Nanobody variants against the archaeal ribosomal protein uS8

The most distinctive feature of this site was a phenylalanine held out on a surface loop, a greasy ring in otherwise largely polar and charged surroundings. It belonged to the target, the small ribosomal subunit protein uS8 from Archaeoglobus fulgidus. The binder was a nanobody, a single antibody domain that makes contact mainly through three loops, CDR1 to CDR3. Structures and binding outcomes alike were computed by prediction models; nothing here was measured in a laboratory.

Target sequence: MSVDTLSNAMIAIKNAEMVGEKKCEIKPASKLIGNVLKVMKDYGYIKGFEYVENHRGGKFIVELSGNINDCGAIRPRFSSSVTEYEMYEKRYLPARDFGILIVSTTKGVMSQKDARKQRLGGVLLAYVY
Starting binder sequence: QVQLVESGGGLVQAGGSLRLSCAASRRLSSLKSVAWFRQAPGKEREFVAKINIAGGTTTYGDSVKGRFTISRDKGKNTVYLQMDSLKPEDTAVYYCAAFLPLNKRAPGEPKYYWGQGTQVTVSS

Predicted structure:
Amino acid sequence: MSVDTLSNAMIAIKNAEMVGEKKCEIKPASKLIGNVLKVMKDYGYIKGFEYVENHRGGKFIVELSGNINDCGAIRPRFSSSVTEYEMYEKRYLPARDFGILIVSTTKGVMSQKDARKQRLGGVLLAYVY
Amino acid sequence: QVQLVESGGGLVQAGGSLRLSCAASRRLSSLKSVAWFRQAPGKEREFVAKINIAGGTTTYGDSVKGRFTISRDKGKNTVYLQMDSLKPEDTAVYYCAAFLPLNKRAPGEPKYYWGQGTQVTVSS
Repeated sequence: MSVDTLSNAMIAIKNAEMVGEKKCEIKPASKLIGNVLKVMKDYGYIKGFEYVENHRGGKFIVELSGNINDCGAIRPRFSSSVTEYEMYEKRYLPARDFGILIVSTTKGVMSQKDARKQRLGGVLLAYVY
Repeated sequence: QVQLVESGGGLVQAGGSLRLSCAASRRLSSLKSVAWFRQAPGKEREFVAKINIAGGTTTYGDSVKGRFTISRDKGKNTVYLQMDSLKPEDTAVYYCAAFLPLNKRAPGEPKYYWGQGTQVTVSS
């Protein structure tokens, strides 16, 4: 059995946002999840987050802003060239420039908007809008 | 089911203003957010502006920041798009969309609904 902690984290955020919670707990923490949360914060989908050590893999406390209509992990984690981002935007997002895809690139985890500006392909991790 | 009716489109000279309205058949408080999108001939539909109903937070597409303002009527089921300093590049069919809270959707109900659109034409 495989556990996809990023998928579980995105589900936790989606569920908390759906019921109007102000905060959401994510266990366990990981660098990947933290990088995804950073991008979400930078785009205003969450207010912030903090890491809390619990000696059981850590956790994140995410402060929610009510700015998420939907979010989720992208499975499988498709590799995308710069020119292919448009296809994935159409698949996961409701309209051009509405929402973001979060991608892992050789320069770090960032939005597909930033990856396109830097001419970087990458691996698709999540969507949010 | 949500029905959305856009109005207020028309012909306007560059530099002018228009105010679009999106009337919803459902109380705004039952919606997560309302957004405006536009589609110019030969182009894909693009995001213009969004308002979150509960908190009133607004978001804008880069091409309209500072010129367009999205708002809601406190007493009506209506969301507005005030469009100032219009440019010929703003010519498009403008659509509103309503997004439902996921916990308030009936089984099989879509995540969001689209209006029929209203034409805005900006002449040079």

Residues are numbered sequentially along each chain, not by an antibody scheme. The exposed ring was the target's Phe98. In the starting model the binder's Phe37, Phe47, Lys50 and Phe99 all lay against it. Around it, the target offered Asn67 and Gly66 in a loop, Asn69 and Tyr129 on strands, and Pro94 in another loop. Further out, the binder's Lys32 paired with the target's Glu17, its Glu44 with Lys90 and its Lys111 with Asp70, while its Leu102 sat on Lys14 and Met18.

Lys50Arg/Thr57Ser in the binder was expected to raise affinity for the target. Both positions are in CDR2. Lys50 had hydrogen-bonded to the backbone of the target's Asn67 and rested on Phe98; Arg50 kept only the contact with Phe98. Residue 57 grazed Asn67 before and after. The contacts did not explain the predicted gain, and the two mutations were not separated. Both were carried forward.

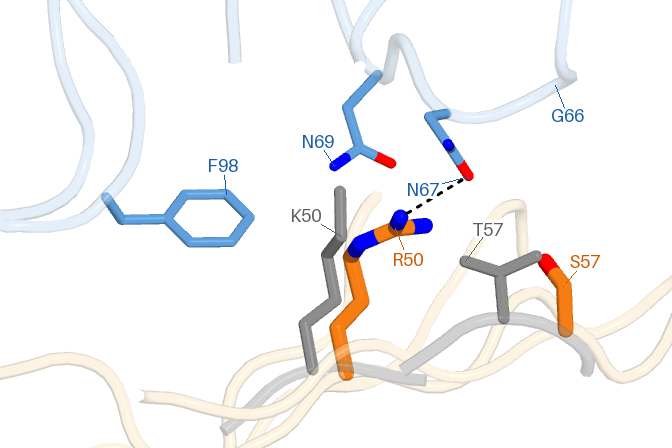
Close-up of Lys50Arg/Thr57Ser, with the old side chains in gray, the new ones in orange and the target's Gly66, Asn67, Asn69 and Phe98 in blue. These views use one predicted model apiece and draw its polar contacts as dashes; the description keeps to bonds found in a majority of the models.

As a result of Gly55Ser, affinity toward the target was predicted to be lost. This CDR2 position had no steady contact with the target, and the new serine made none either. Arg50 gained a hydrogen bond to the backbone of Asn67, which evidently did not compensate in the model. The contacts gave no reason for the loss, and Gly55 was kept.

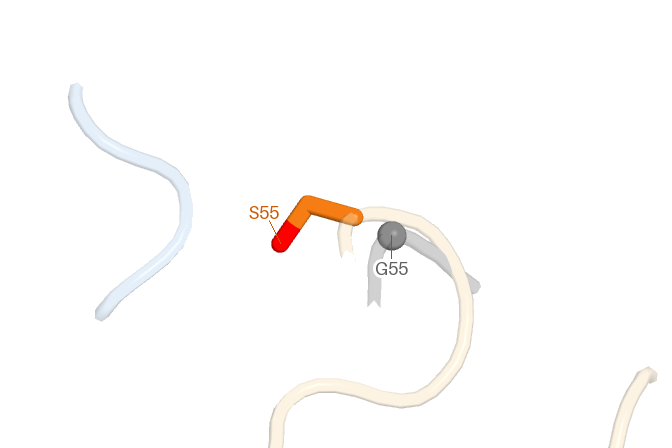
Close-up of Gly55Ser, where no target residue is close enough to be drawn.

With Ser57Phe/Tyr112Phe made together, binding to the target was predicted to be better. In CDR2, Ser57 had only grazed Asn67, whereas Phe57 lay against the target's Gly44, Tyr45 and Asn67. In CDR3, residue 112 stayed on Pro94 but exchanged Tyr129 for Phe98. Lys32 and Arg50 also gained hydrogen bonds, to the backbones of Ile68 and Asn67. The larger apolar surface at 57 probably helped, though the pair was not separated. Both phenylalanines joined the best design so far.

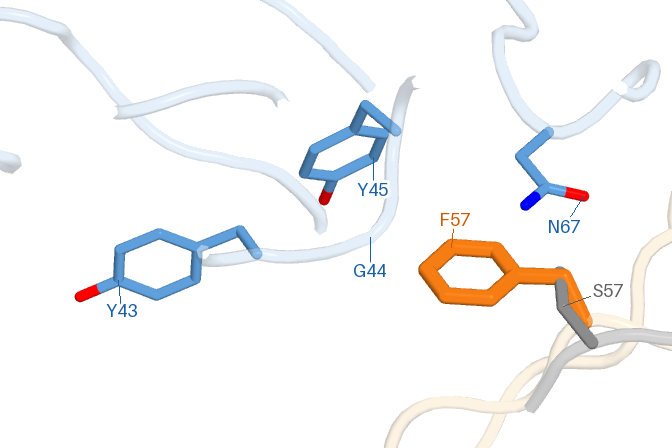
Close-up of Ser57Phe, with the old binder laid onto the new pose, beside the target's Tyr43, Gly44, Tyr45 and Asn67.

Binding-wise, the Asn52Leu variant was predicted to be severely impaired. Asn52, in CDR2, had hydrogen-bonded to the backbones of the target's Gly66 and Asn67 and packed against Asn67. Leu52 could not be placed reliably in the model. A likely reason is that leucine's side chain cannot form hydrogen bonds, so it could not replace those Asn52 had made. Asn52 stayed.

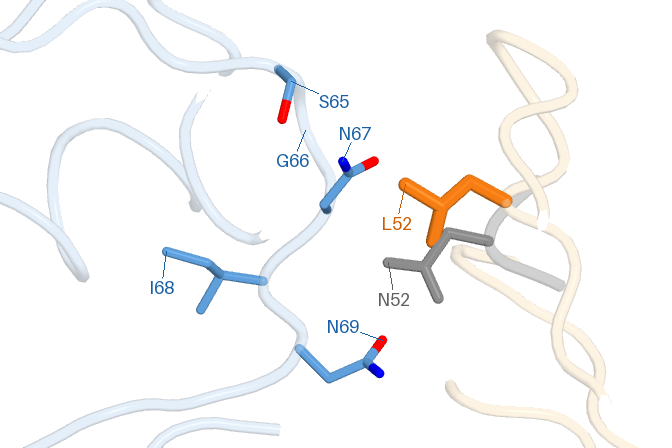
Close-up of Asn52Leu, with the target's Ser65, Gly66, Asn67, Ile68 and Asn69.

Arg50Tyr/Phe99Leu in the binder was expected to lower affinity for the target. Tyr50 still lay on Phe98 but exchanged the hydrogen bond to Asn67's backbone for one to Asn69. In CDR3, Phe99 had packed on Asn69 and Tyr129; Leu99 met Phe98 instead. The loss of an aromatic ring beside Tyr129 may have contributed, but the model did not say which mutation mattered more. Neither was kept.

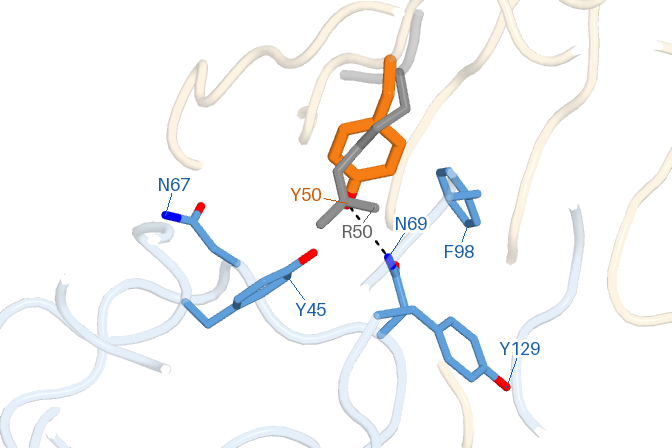
Close-up of Arg50Tyr, with the target's Tyr45, Asn67, Asn69, Phe98 and Tyr129.

As a result of Ala35Phe/Phe99His, affinity toward the target was predicted to be lost by a wide margin. Ala35, in CDR1, had just reached Phe98, and Phe99 had covered Asn69 and Tyr129. Neither replacement settled into a position the model could trust. A bulky ring in place of a small alanine may have disturbed the fit, while histidine is more polar than the phenylalanine it replaced. The two effects could not be told apart, and the best design so far was unchanged.

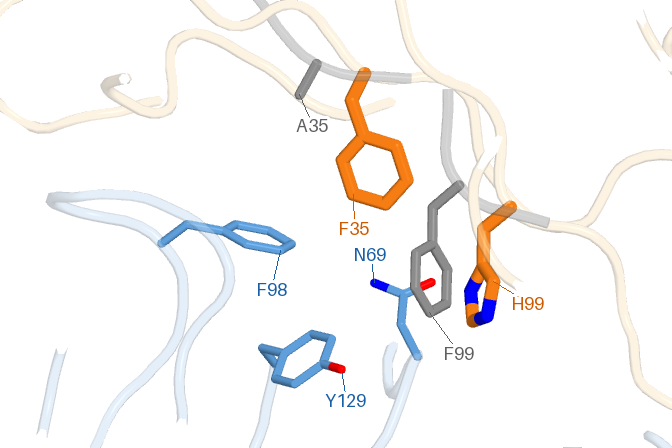
Close-up of Phe99His/Ala35Phe, with the target's Asn69, Phe98 and Tyr129.

With Ser33Asp/Phe112Asp made together, binding to the target was predicted to be much poorer. Asp33, in CDR1, kept the hydrogen bond to Asn69 that Ser33 had made. Asp112, in CDR3, lost Phe112's contacts with Pro94 and Phe98. Asn52 also lost its hydrogen bond to Asn67's backbone, and Leu102 its contact with Asp70. A charged side chain suits an apolar patch badly, which may account for part of the drop. Ser33 and Phe112 were retained.

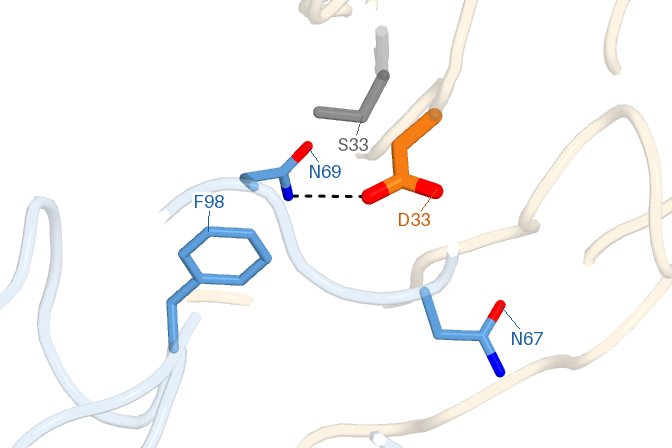
Close-up of Ser33Asp, with the target's Asn67, Asn69 and Phe98.

Binding-wise, the Phe57Val variant was predicted to be impaired. Phe57 had spread over Gly44, Tyr45 and Asn67, but Val57 only grazed Asn67. Asn52 lost its packing on Asn67 and its hydrogen bond to that residue's backbone. New backbone-to-backbone hydrogen bonds from Arg45 and Phe47 to the target's Arg96 did not offset this in the prediction. Valine's smaller side chain probably covered too little of the loop. Phe57 remained.

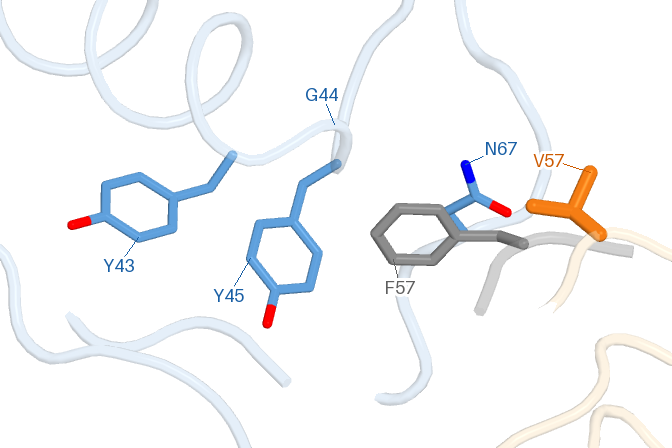
Close-up of Phe57Val, with the target's Tyr43, Gly44, Tyr45 and Asn67.

Arg50Ile/Phe57Val in the binder was expected to lower affinity for the target substantially. Ile50 stayed on Phe98 but lost Arg50's hydrogen bond to the backbone of Asn67. Val57 touched Asn67 alone, and Asn52 again lost contacts there. Since Phe57Val by itself had a smaller predicted penalty, Ile50 probably added harm, perhaps because its side chain has neither charge nor hydrogen-bonding ability. Both mutations were dropped.

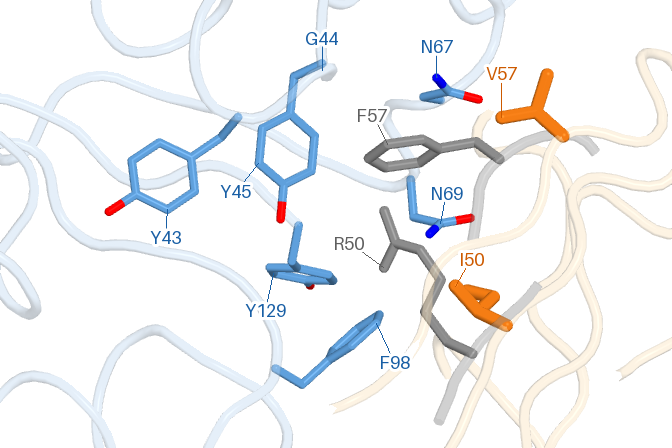
Close-up of Arg50Ile/Phe57Val, with the target's Tyr43, Gly44, Tyr45, Asn67, Asn69, Phe98 and Tyr129.

As a result of Ala35Val/Asn52Glu, affinity toward the target was predicted to be lost. Val35 packed more fully on Phe98. Glu52 still lay against Asn67 but made neither of Asn52's hydrogen bonds to the backbones of Gly66 and Asn67. Elsewhere, the Lys32–Glu17 salt bridge and Asn103's hydrogen bond to the backbone of Met18 disappeared. Glutamate's added size and charge may have suited this spot less well, but the valine's share is unknown. The best design so far stood.

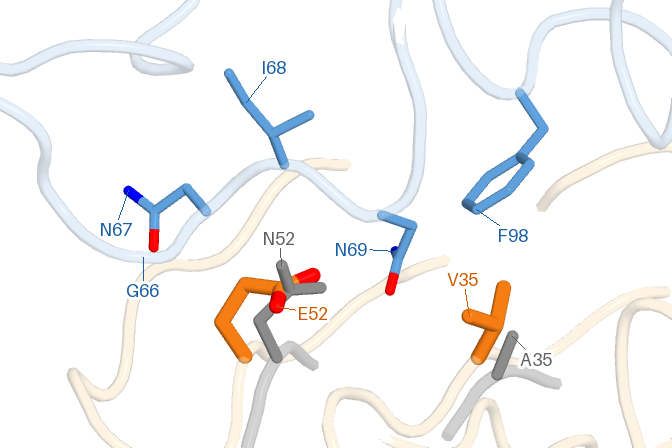
Close-up of Asn52Glu/Ala35Val, with the target's Gly66, Asn67, Ile68, Asn69 and Phe98.

With Phe112Met made alone, binding to the target was predicted to be poorer. Phe112 had packed on Pro94 and Phe98; Met112 only skimmed Pro94. Methionine is also apolar, so greasiness alone was apparently not enough, and the flat aromatic ring may have been the better match for these two residues. Phe112 was kept.

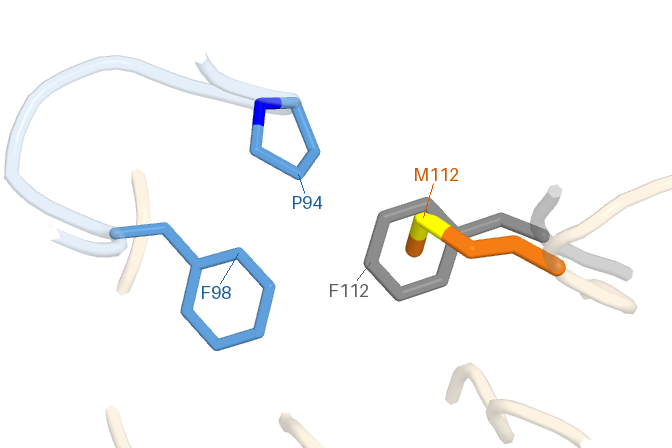
Close-up of Phe112Met, with the target's Pro94 and Phe98.

Binding-wise, the Phe57Tyr variant was predicted to be badly impaired. Tyrosine keeps the ring and adds a hydroxyl, yet Tyr57 touched only Asn67 and gave up Gly44 and Tyr45. Asn52 lost its packing on Asn67 and its hydrogen bond to the backbone there. The added polar group may have been poorly accommodated. Phe57 remained in place.

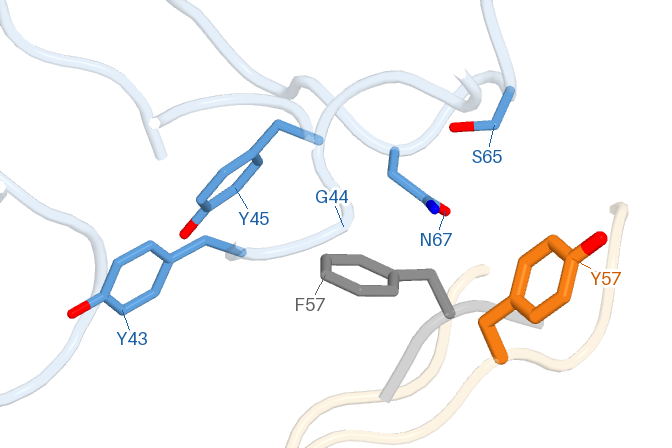
Close-up of Phe57Tyr, with the target's Tyr43, Gly44, Tyr45, Ser65 and Asn67.

Phe57Ile/Leu102Gly in the binder was expected to lower affinity for the target by a large amount. Phe57 had covered Gly44, Tyr45 and Asn67, and Leu102, in CDR3, had covered Lys14, Met18 and Asp70. Neither new residue had a dependable position in the model. Glycine has no side chain with which to replace leucine's contacts, a probable part of the loss, but the two mutations were not tested apart. Neither was adopted.

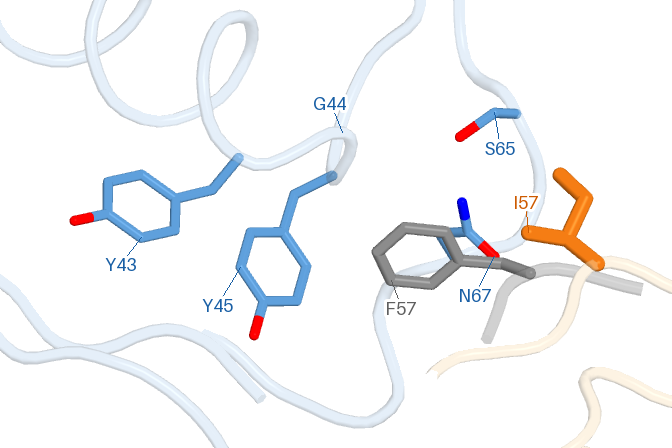
Close-up of Phe57Ile, with the target's Tyr43, Gly44, Tyr45, Ser65 and Asn67.

As a result of Gly55Ser, now made in the design carrying Phe57 and Phe112, affinity toward the target was predicted to be strongly gained. Gly55 had come only marginally near Ser65 and Asn67, while Ser55 hydrogen-bonded to Asn67. Serine's small polar side chain probably suited this polar loop. The same mutation had been predicted to hurt earlier, when it made no contact, so its value seemed to depend on the surrounding residues. Ser55 was carried forward.

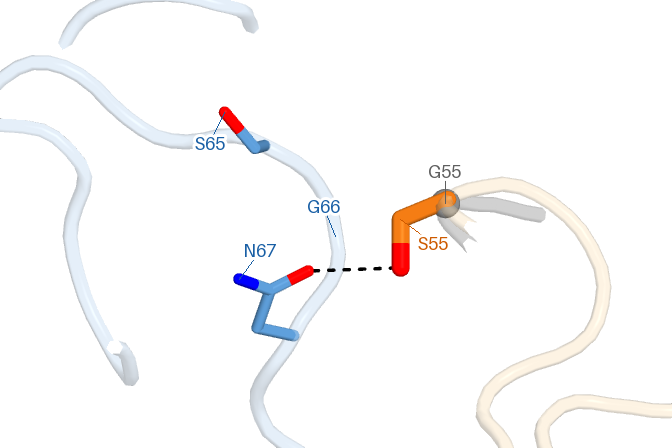
Close-up of Gly55Ser in the later design, with the target's Ser65, Gly66 and Asn67.

With Phe99Val/Asn103Asp made together, binding to the target was predicted to be poorer. Val99 lost Phe99's hold on Asn69 and Tyr129. Asp103 still packed on Met18 but lost the hydrogen bond to its backbone, and the Lys32–Glu17 salt bridge vanished. Valine was probably too small to replace the ring, though Asp103 may have contributed. Neither mutation was kept.

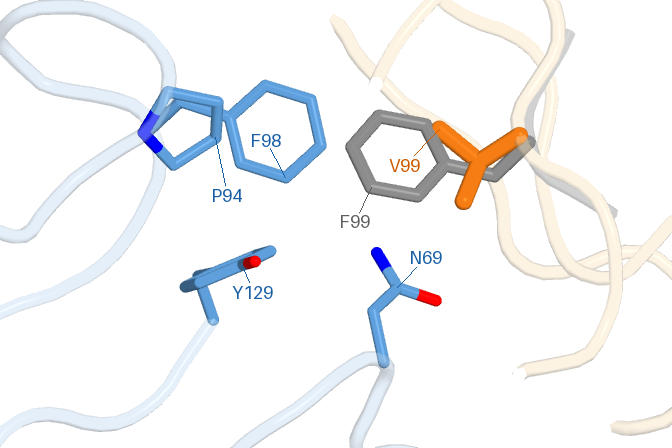
Close-up of Phe99Val, with the target's Asn69, Pro94, Phe98 and Tyr129.

The best design overall was therefore the one with Arg50, Ser55, Phe57 and Phe112, predicted to bind far better than the starting nanobody.

Final binder sequence: QVQLVESGGGLVQAGGSLRLSCAASRRLSSLKSVAWFRQAPGKEREFVARINIASGFTTYGDSVKGRFTISRDKGKNTVYLQMDSLKPEDTAVYYCAAFLPLNKRAPGEPKFYWGQGTQVTVSS

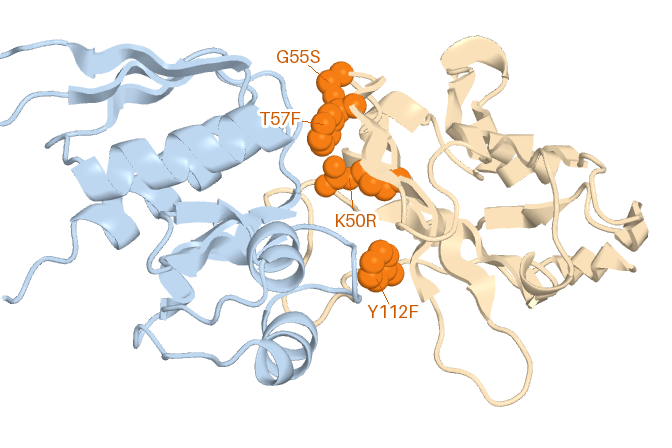
The whole final complex, with the target in pale blue, the binder in pale orange and the side chains that differ from the start shown as orange spheres.

The predictions favor a binder that pairs aromatic packing with precise hydrogen bonding. Position 57 wants phenylalanine: valine and tyrosine each lost ground alone, and isoleucine did so alongside another mutation. Position 112 also favors phenylalanine, against Pro94 and Phe98; methionine was worse alone, and aspartate fared badly in a pair. Phenylalanine looks best at 99, beside Asn69 and Tyr129, although leucine, histidine and valine were all tried only in pairs.

Around Asn67, the need is for small or well-matched polar groups. Asparagine at 52 should stay, since leucine was much worse alone and glutamate worse in a pair. Serine at 55 is favored once phenylalanines occupy 57 and 112, but not in the earlier setting. Arginine at 50 is the preferred choice, with less certainty, because every change there came with another. At the edge, Leu102 and Asn103 are worth keeping over Lys14 and Met18, again on paired evidence. The main things to avoid are a charge facing Pro94 and Phe98, a shortened side chain at 57, and an apolar residue at 52.